# Tuning an antibody Fv against a Pseudomonas DUF2591 domain-containing protein

Target, the Pseudomonas DUF2591 domain-containing protein: MIELETAALEGEPLGWAVGIALGLHLEVAPPEYGNCWRTFARYRYIATERIARYNPHEDWALGGPVSEMLELSTGPAEWDRDGKCVLRRAQAKGTDVCFEHASQLVASMRAVVYARLGRTVLVPKELC

Starting Fv, with heavy (HC) and light (LC) chains each numbered sequentially: VH: QVQLQQSGPELVKPGVSVKISCKASGYTFTDYIMYWVKQRPGQGLEWIGWIDIYLGTTKYNEKFKGKATLTADTSSSTASMQLSSLTSEDSAVYFCARSFDFAGDYWGQGTSVTVSS VL: DIVLTQSPASLAVSLGQRATISCRASESLTDNGKISLNWYQQKPGQPPKLLIYRASNLESGIPARFSGSGSRTDFTLTINPVEADDVATYYCQQTLKWPFTFGSGTKLEIK

Predicted complex (target, then binder):
Amino acid sequence: MIELETAALEGEPLGWAVGIALGLHLEVAPPEYGNCWRTFARYRYIATERIARYNPHEDWALGGPVSEMLELSTGPAEWDRDGKCVLRRAQAKGTDVCFEHASQLVASMRAVVYARLGRTVLVPKELC
Amino acid sequence: QVQLQQSGPELVKPGVSVKISCKASGYTFTDYIMYWVKQRPGQGLEWIGWIDIYLGTTKYNEKFKGKATLTADTSSSTASMQLSSLTSEDSAVYFCARSFDFAGDYWGQGTSVTVSS
Amino acid sequence: DIVLTQSPASLAVSLGQRATISCRASESLTDNGKISLNWYQQKPGQPPKLLIYRASNLESGIPARFSGSGSRTDFTLTINPVEADDVATYYCQQTLKWPFTFGSGTKLEIK
């Protein structure tokens, strides 16, 4: 496990941190078929369990409900000289920091991690 | 590197208003809340309030409502506090501080305000 | 408002020894596992300097001889070993509820 700054999280470390912030049971899978180490969530039910890819930083189906649950304030933050949006921002209700990234999901998931876990988070070395 | 540079000392008469500025550099000004703290000589620290730079919204300690007004100018990366209707009780050193996890992680150098009769 | 009571008001400690500073809150500062208590050092003519956030987390660039502990209403800042550079006033701060409040301060001196 290594400590990373929430504002610098992206990729698999960010997905892991979001899963931890939500209290999910997470596992990392070793590289195969050209994939790096990746995060999976284990969901347990009375008669069964499911293991599924956990990548809310790039999958709106995972990140969108979390964003709504924490009542994120989101939107564009910066435009280039041609008027194209190049940075997006997100801030969770009741927090004092706004997070920016080219990807709205990354900015949003950083805001989620900050709201639940704060300035830093522990992440498995394998994901880095 | 994060730096908060405050305006210089003020020596003023009772009943006037003063405006203290706090210029930020080394970080994205609109991403952090700025809060302000009062310290009278030989006394502790009092939290005045904060301003959300991006939204322009404010929260004030009830003690300072009507006394302090917090504003920000994003084009110059400057937060400001206006103190109105000054009395001797307002003589103090005033600090701006950047909020991170609601702690003041970086502070301005302080601005001394002296209200003389 | 949440009142923070610091003790002692002043403390004299020999170089190389341990200093212990207490902060007691009028209500619990622990909410949903989050502790909203910070520690600052302030030297004369200087702004406060953040030492510890969330009761026990060392701020970047602060020497490891500073540590914080406690939960709910009782918190402690420990300096071990005390060095000459540590002569200052120390403040706790709560950020759980508006208005944010500070303790009255503890002045540390070298014996």

All structures and binding outcomes here are computed predictions, not assay results.

## 1. HC Asp52Asn

HC Asp52 only grazes target Gln91. Does this replacement make the binder less sticky?

Yes, predicted binding weakens, so the starting design remains the reference. The variant cannot be placed reliably, and no contacts explain the loss.

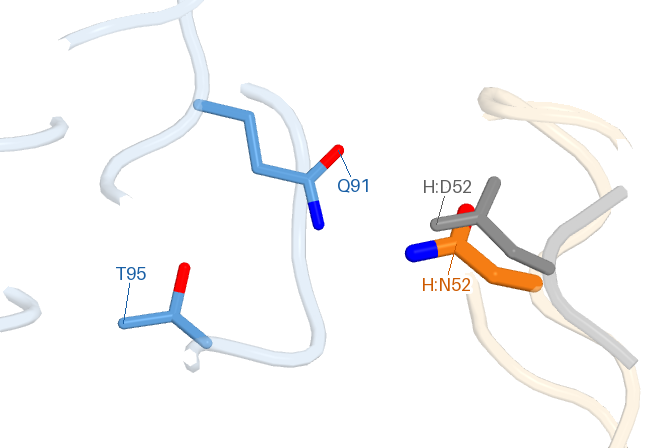
HC Asp52Asn overlaid on the reference pose, with the old side chain gray, the new one orange, and target Gln91 and Thr95 blue. Throughout, dashed lines are the polar contacts of just the one model drawn; the discussion ignores those that don't recur across predictions.

## 2. HC Thr28His/HC Phe100Trp/LC Tyr53Phe

HC Thr28 brushes target Glu100, HC Phe100 rests against target Val97, Tyr114 and Arg119, and LC Tyr53 also meets that arginine. What happens to binding?

It is predicted to weaken, and the reference stays. With an uncertain pose, no single replacement can be blamed.

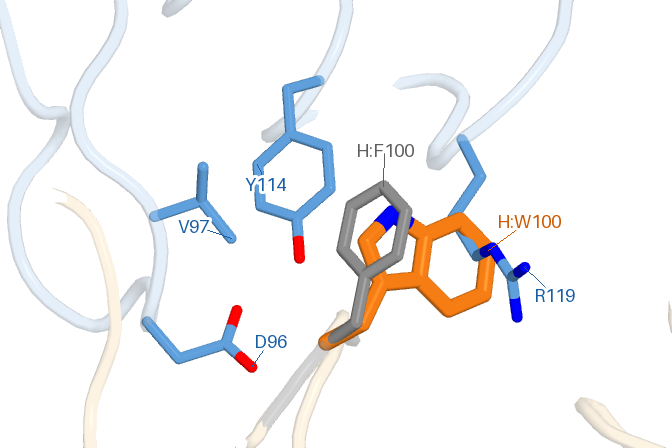
HC Phe100Trp overlaid on the reference pose near target Val97, Tyr114 and Arg119.

## 3. HC Ile33Lys

HC Ile33, in CDR-H1, lies against target Asp96, their backbones hydrogen-bonded. Would lysine be a gain or a loss?

A predicted loss, so isoleucine stays. No dependable pose emerges, but lysine may be too long here despite its complementary charge.

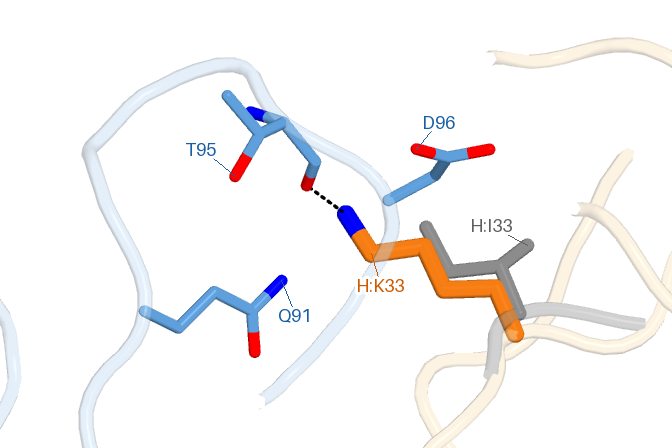
HC Ile33Lys near target Gln91, Thr95 and Asp96.

## 4. HC Ile33Ser

The same isoleucine beside target Asp96 now becomes serine. What is the expected outcome?

Binding likely improves, and this design becomes the reference. Serine keeps the backbone pairing and adds a hydrogen bond to the target Asp96 backbone, while HC Asp52 gains one to target Gln91. A small hydroxyl-bearing residue probably permits a closer fit.

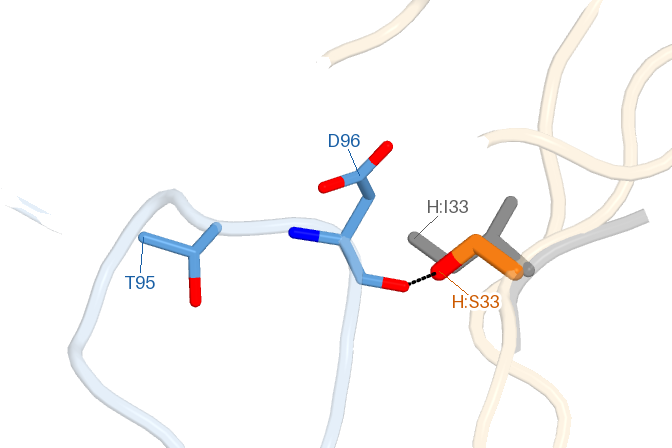
HC Ile33Ser near target Thr95 and Asp96.

## 5. HC Thr30Ile/HC Tyr54Trp

HC Thr30 hardly reaches target Cys98, and HC Tyr54, in CDR-H2, leans on target Arg89. Is this pair bad news?

No, predicted binding rises, and both replacements carry forward. HC Ile30 meets target Arg89, while HC Trp54 spans target Ser73, Thr74, Arg89, Ala90, Gln91 and Cys98. HC Leu55 also reaches target Ser73. The larger ring plausibly covers these strands better, though its contribution is not isolated.

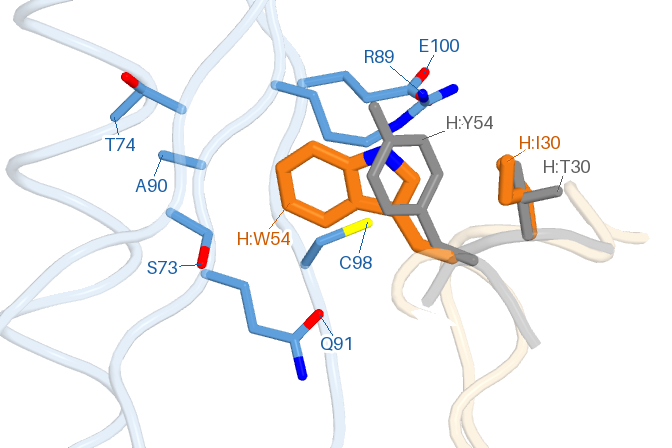
HC Thr30Ile/HC Tyr54Trp near target Ser73, Arg89, Gln91 and Cys98.

## 6. HC Ile30Thr/HC Ser33Gly/HC Phe100Glu

On the target, the isoleucine touches Arg89, the serine bonds to Asp96, and the phenylalanine covers Val97, Tyr114 and Arg119. What does replacing them do?

It impairs modelled binding, so the reference holds. Threonine hydrogen-bonds to target Arg89 and glutamate forms a salt bridge with target Arg119. However, glycine keeps only the backbone pairing, and HC Ser99 stops packing against target Asp96. Those losses may outweigh the gains.

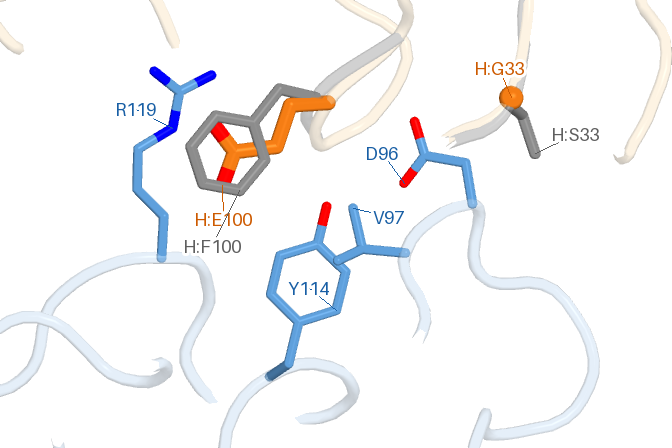
HC Ser33Gly/HC Phe100Glu near target Asp96, Val97, Tyr114 and Arg119.

## 7. HC Asp31Asn/HC Asp52Asn/HC Asp101Glu

HC Asp31 adjoins target Cys98 and the like-charged Glu100, and HC Asp52 bonds to target Gln91. HC Asp101, in CDR-H3, touches target Arg119 and bonds through its backbone to target Asp96 and Tyr114. Does the binder become less sticky?

No, it is predicted to be stickier and becomes the reference. HC Asn31 removes the like-charge pairing, and HC Asn52 keeps its bond. HC Glu101 adds a salt bridge to target Arg119 and a hydrogen bond to its backbone, while LC Lys34 bonds to the target Ala115 backbone. Charge relief and longer reach are plausible causes, since HC Asp52Asn alone fares worse in design 1.

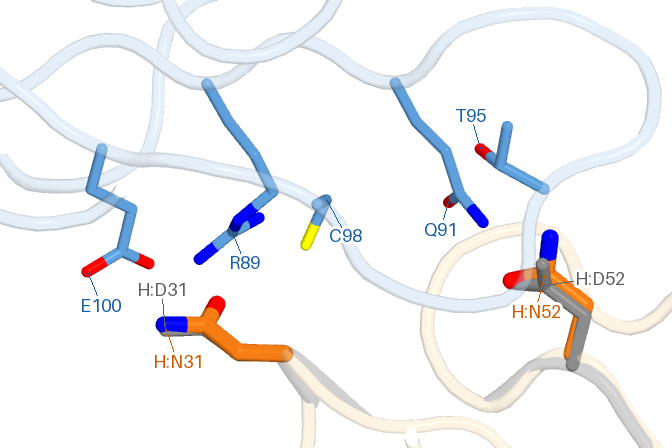
HC Asp31Asn/HC Asp52Asn near target Gln91, Cys98 and Glu100.

## 8. HC Glu101Asp/LC Glu59Lys

Both glutamates form salt bridges with target Arg119. What happens if they are replaced?

Predicted binding gets much weaker, so both stay. The shorter aspartate touches the arginine without a bridge, and the lysine finds no lasting contact. Losing both bridges while introducing a positive charge nearby probably explains the drop.

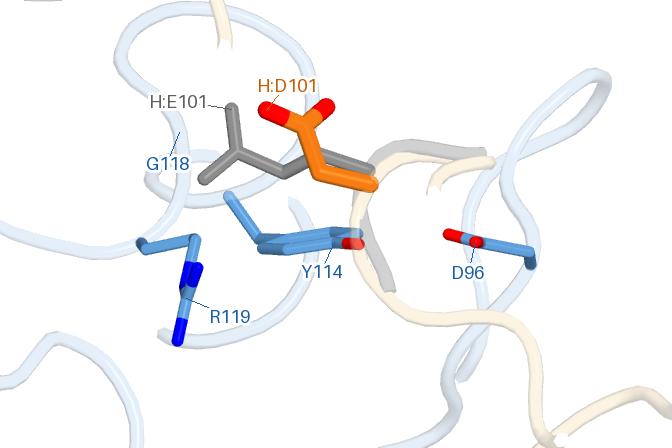
HC Glu101Asp near target Tyr114, Gly118 and Arg119.

## 9. HC Leu55Thr/HC Ser99Lys/HC Phe102Ile

On the target, the leucine touches Ser73, the serine hydrogen-bonds to Asp96, and the phenylalanine lines the Gly94 to Asp96 loop. Is replacing them a gain or a loss?

A large predicted loss, and none is kept. The pose is unresolved, so crowding by lysine is only a guess.

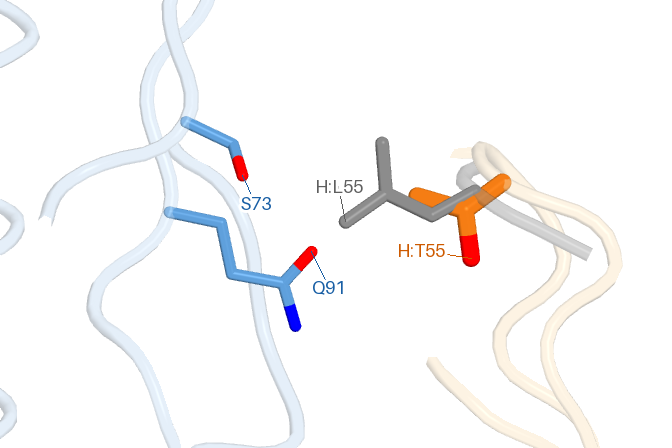
HC Leu55Thr overlaid on the reference pose near target Ser73 and Gln91.

## 10. HC Thr28Ser/HC Trp50Leu/HC Phe100Gln

HC Thr28 skims target Glu100, HC Trp50 touches target Asp96, and HC Phe100 covers target Val97, Tyr114 and Arg119. How should this design compare with the reference?

It likely binds better, and it takes over as the reference. Serine remains peripheral and leucine has no steady contact. Glutamine keeps a backbone bond to target Asp96 but packs only against target Arg119. These sparser contacts do not explain the gain.

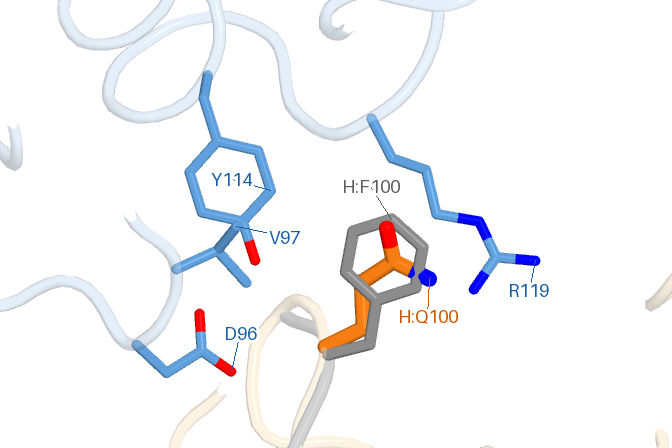
HC Phe100Gln near target Asp96, Val97, Tyr114 and Arg119.

## 11. HC Ser28Arg/HC Glu101Asn/LC Tyr53Asp

HC Ser28 scarcely meets target Glu100, while HC Glu101 and LC Tyr53 both lie against target Arg119. Is this set bad news?

Yes, predicted binding suffers, and the reference stands. HC Arg28 forms salt bridges with target Glu78 and Glu100 but approaches the positive target Arg89. Neither of the other new residues holds target Arg119, which may cost more than the bridges provide.

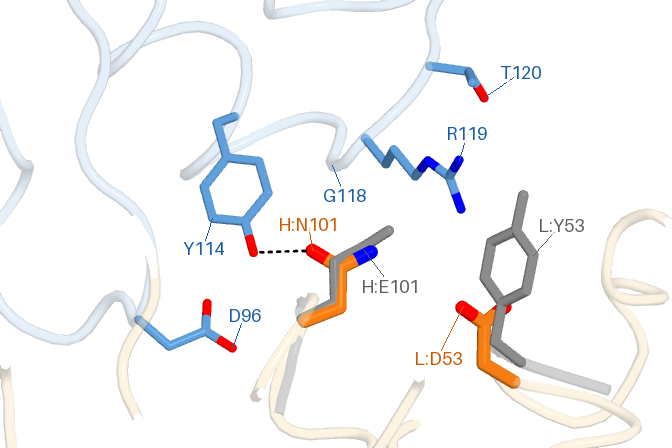
HC Glu101Asn/LC Tyr53Asp near target Tyr114, Gly118 and Arg119.

## 12. HC Gln100Phe/HC Glu101Asp

Both current residues contact target Asp96 and Arg119, and the glutamate also reaches target Tyr114 and Gly118. What does restoring the starting pair do?

It leaves computed binding about the same, and the reference stays. Phenylalanine regains target Val97 and Tyr114, while aspartate loses target Gly118 and the bond to the target Arg119 backbone. The effects may cancel.

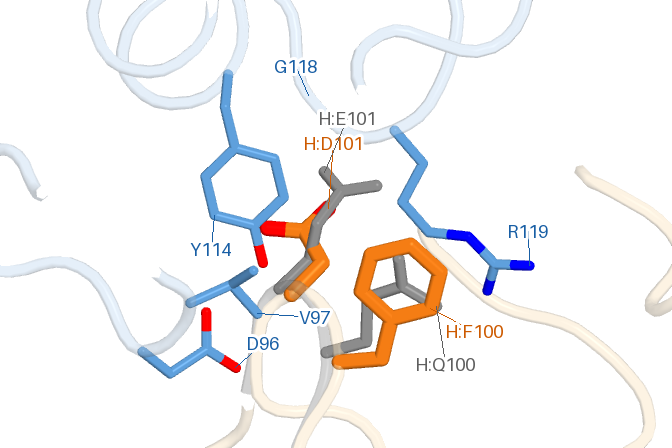
HC Gln100Phe/HC Glu101Asp near target Val97, Tyr114, Gly118 and Arg119.

## 13. HC Ser33Leu

The HC Ser33 hydroxyl bonds to the target Asp96 backbone. Does leucine make the binder less sticky?

Yes, in the prediction, so serine stays. The hydroxyl bond disappears, HC Trp54 loses target Ala90, and HC Leu55 loses target Ser73. Although HC Asn31 gains hydrogen bonds, the added bulk seems to disturb the neighboring fit.

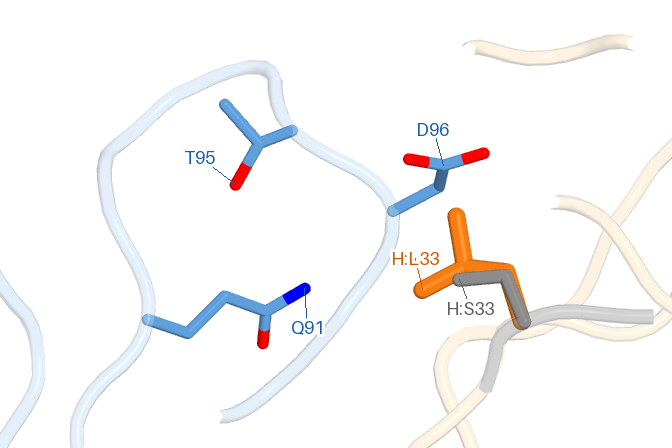
HC Ser33Leu near target Gln91, Thr95 and Asp96.

## 14. HC Ser99Val/HC Gln100Met/LC Lys34Ile

On the target, the serine bonds to Asp96, the glutamine leans on Arg119, and the lysine bonds to the Ala115 backbone. What happens with nonpolar replacements?

Predicted binding falls sharply, and none carries forward. Methionine adds packing against target Val97 and Tyr114, but valine and isoleucine cannot make their predecessors' side-chain hydrogen bonds, a likely source of the loss.

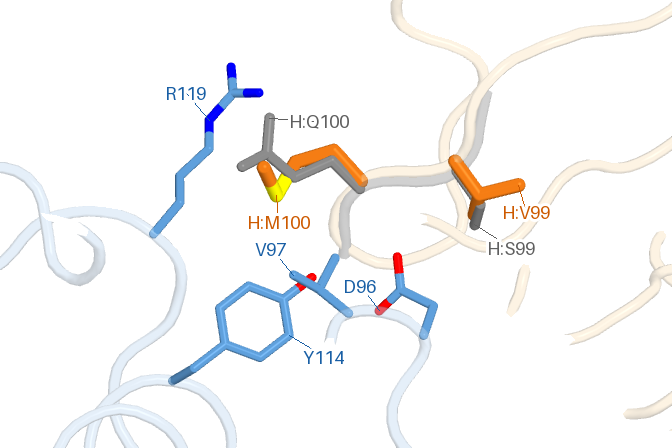
HC Ser99Val/HC Gln100Met near target Asp96, Val97, Tyr114 and Arg119.

## 15. HC Asn52Ser/HC Trp54Val/HC Gln100Trp

HC Asn52 bonds to target Gln91, HC Trp54 covers the adjoining strands, and HC Gln100 touches target Arg119. Would this design be a gain or a loss?

A large predicted loss, leaving the reference in place. Serine loses the hydrogen bond, and valine reaches only target Arg89 and Cys98. HC Trp100 adds target Val97, Phe99 and Tyr114, apparently too little to offset the diminished CDR-H2 contact.

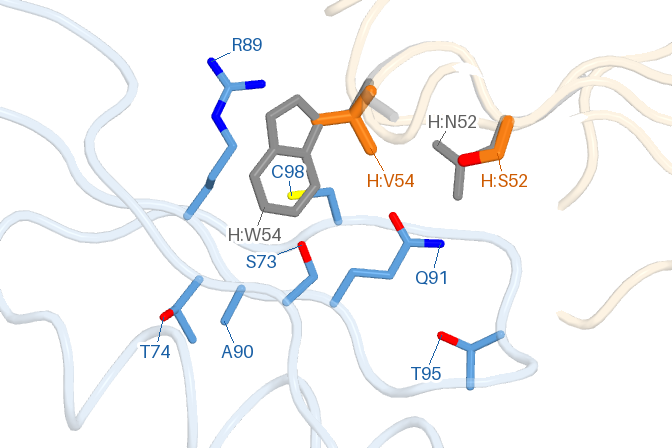
HC Asn52Ser/HC Trp54Val near target Ser73, Arg89, Gln91 and Cys98.

## What the predictions favor

Design 10 is the best overall, with a confidently modelled interface and far better predicted binding than the start.

Its sequence: VH: QVQLQQSGPELVKPGVSVKISCKASGYSFINYSMYWVKQRPGQGLEWIGLINIWLGTTKYNEKFKGKATLTADTSSSTASMQLSSLTSEDSAVYFCARSQEFAGDYWGQGTSVTVSS VL: DIVLTQSPASLAVSLGQRATISCRASESLTDNGKISLNWYQQKPGQPPKLLIYRASNLESGIPARFSGSGSRTDFTLTINPVEADDVATYYCQQTLKWPFTFGSGTKLEIK

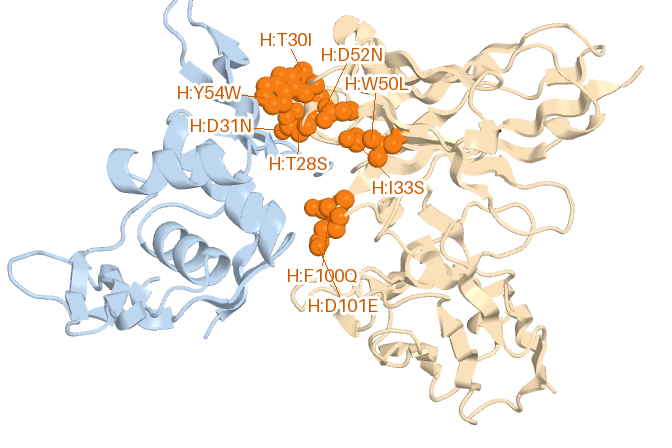
The final complex, with the target pale blue, the binder pale orange, and side chains that differ from the start as orange spheres.

The predictions center on target Asp96, held by backbone bonds from CDR-H1 and CDR-H3 and flanked by HC Phe102. They favor small hydroxyl side chains beside it, most clearly HC Ser33 and probably HC Ser99.

The remaining preferences are inferred from combined replacements. The target's strands appear to suit a broad aromatic at HC 54, a hydrogen-bonding residue at HC 52, isoleucine at HC 30 and a neutral amide at HC 31. Around target Arg119, the predictions favor glutamates at HC 101 and LC 59 alongside LC Tyr53, with LC Lys34 bonding to the nearby helix. HC 100 need not be aromatic.

They disfavor bulk at HC 33, and designs that remove the HC Ser99 hydroxyl, shrink HC Trp54 or strip target Arg119 of its partners.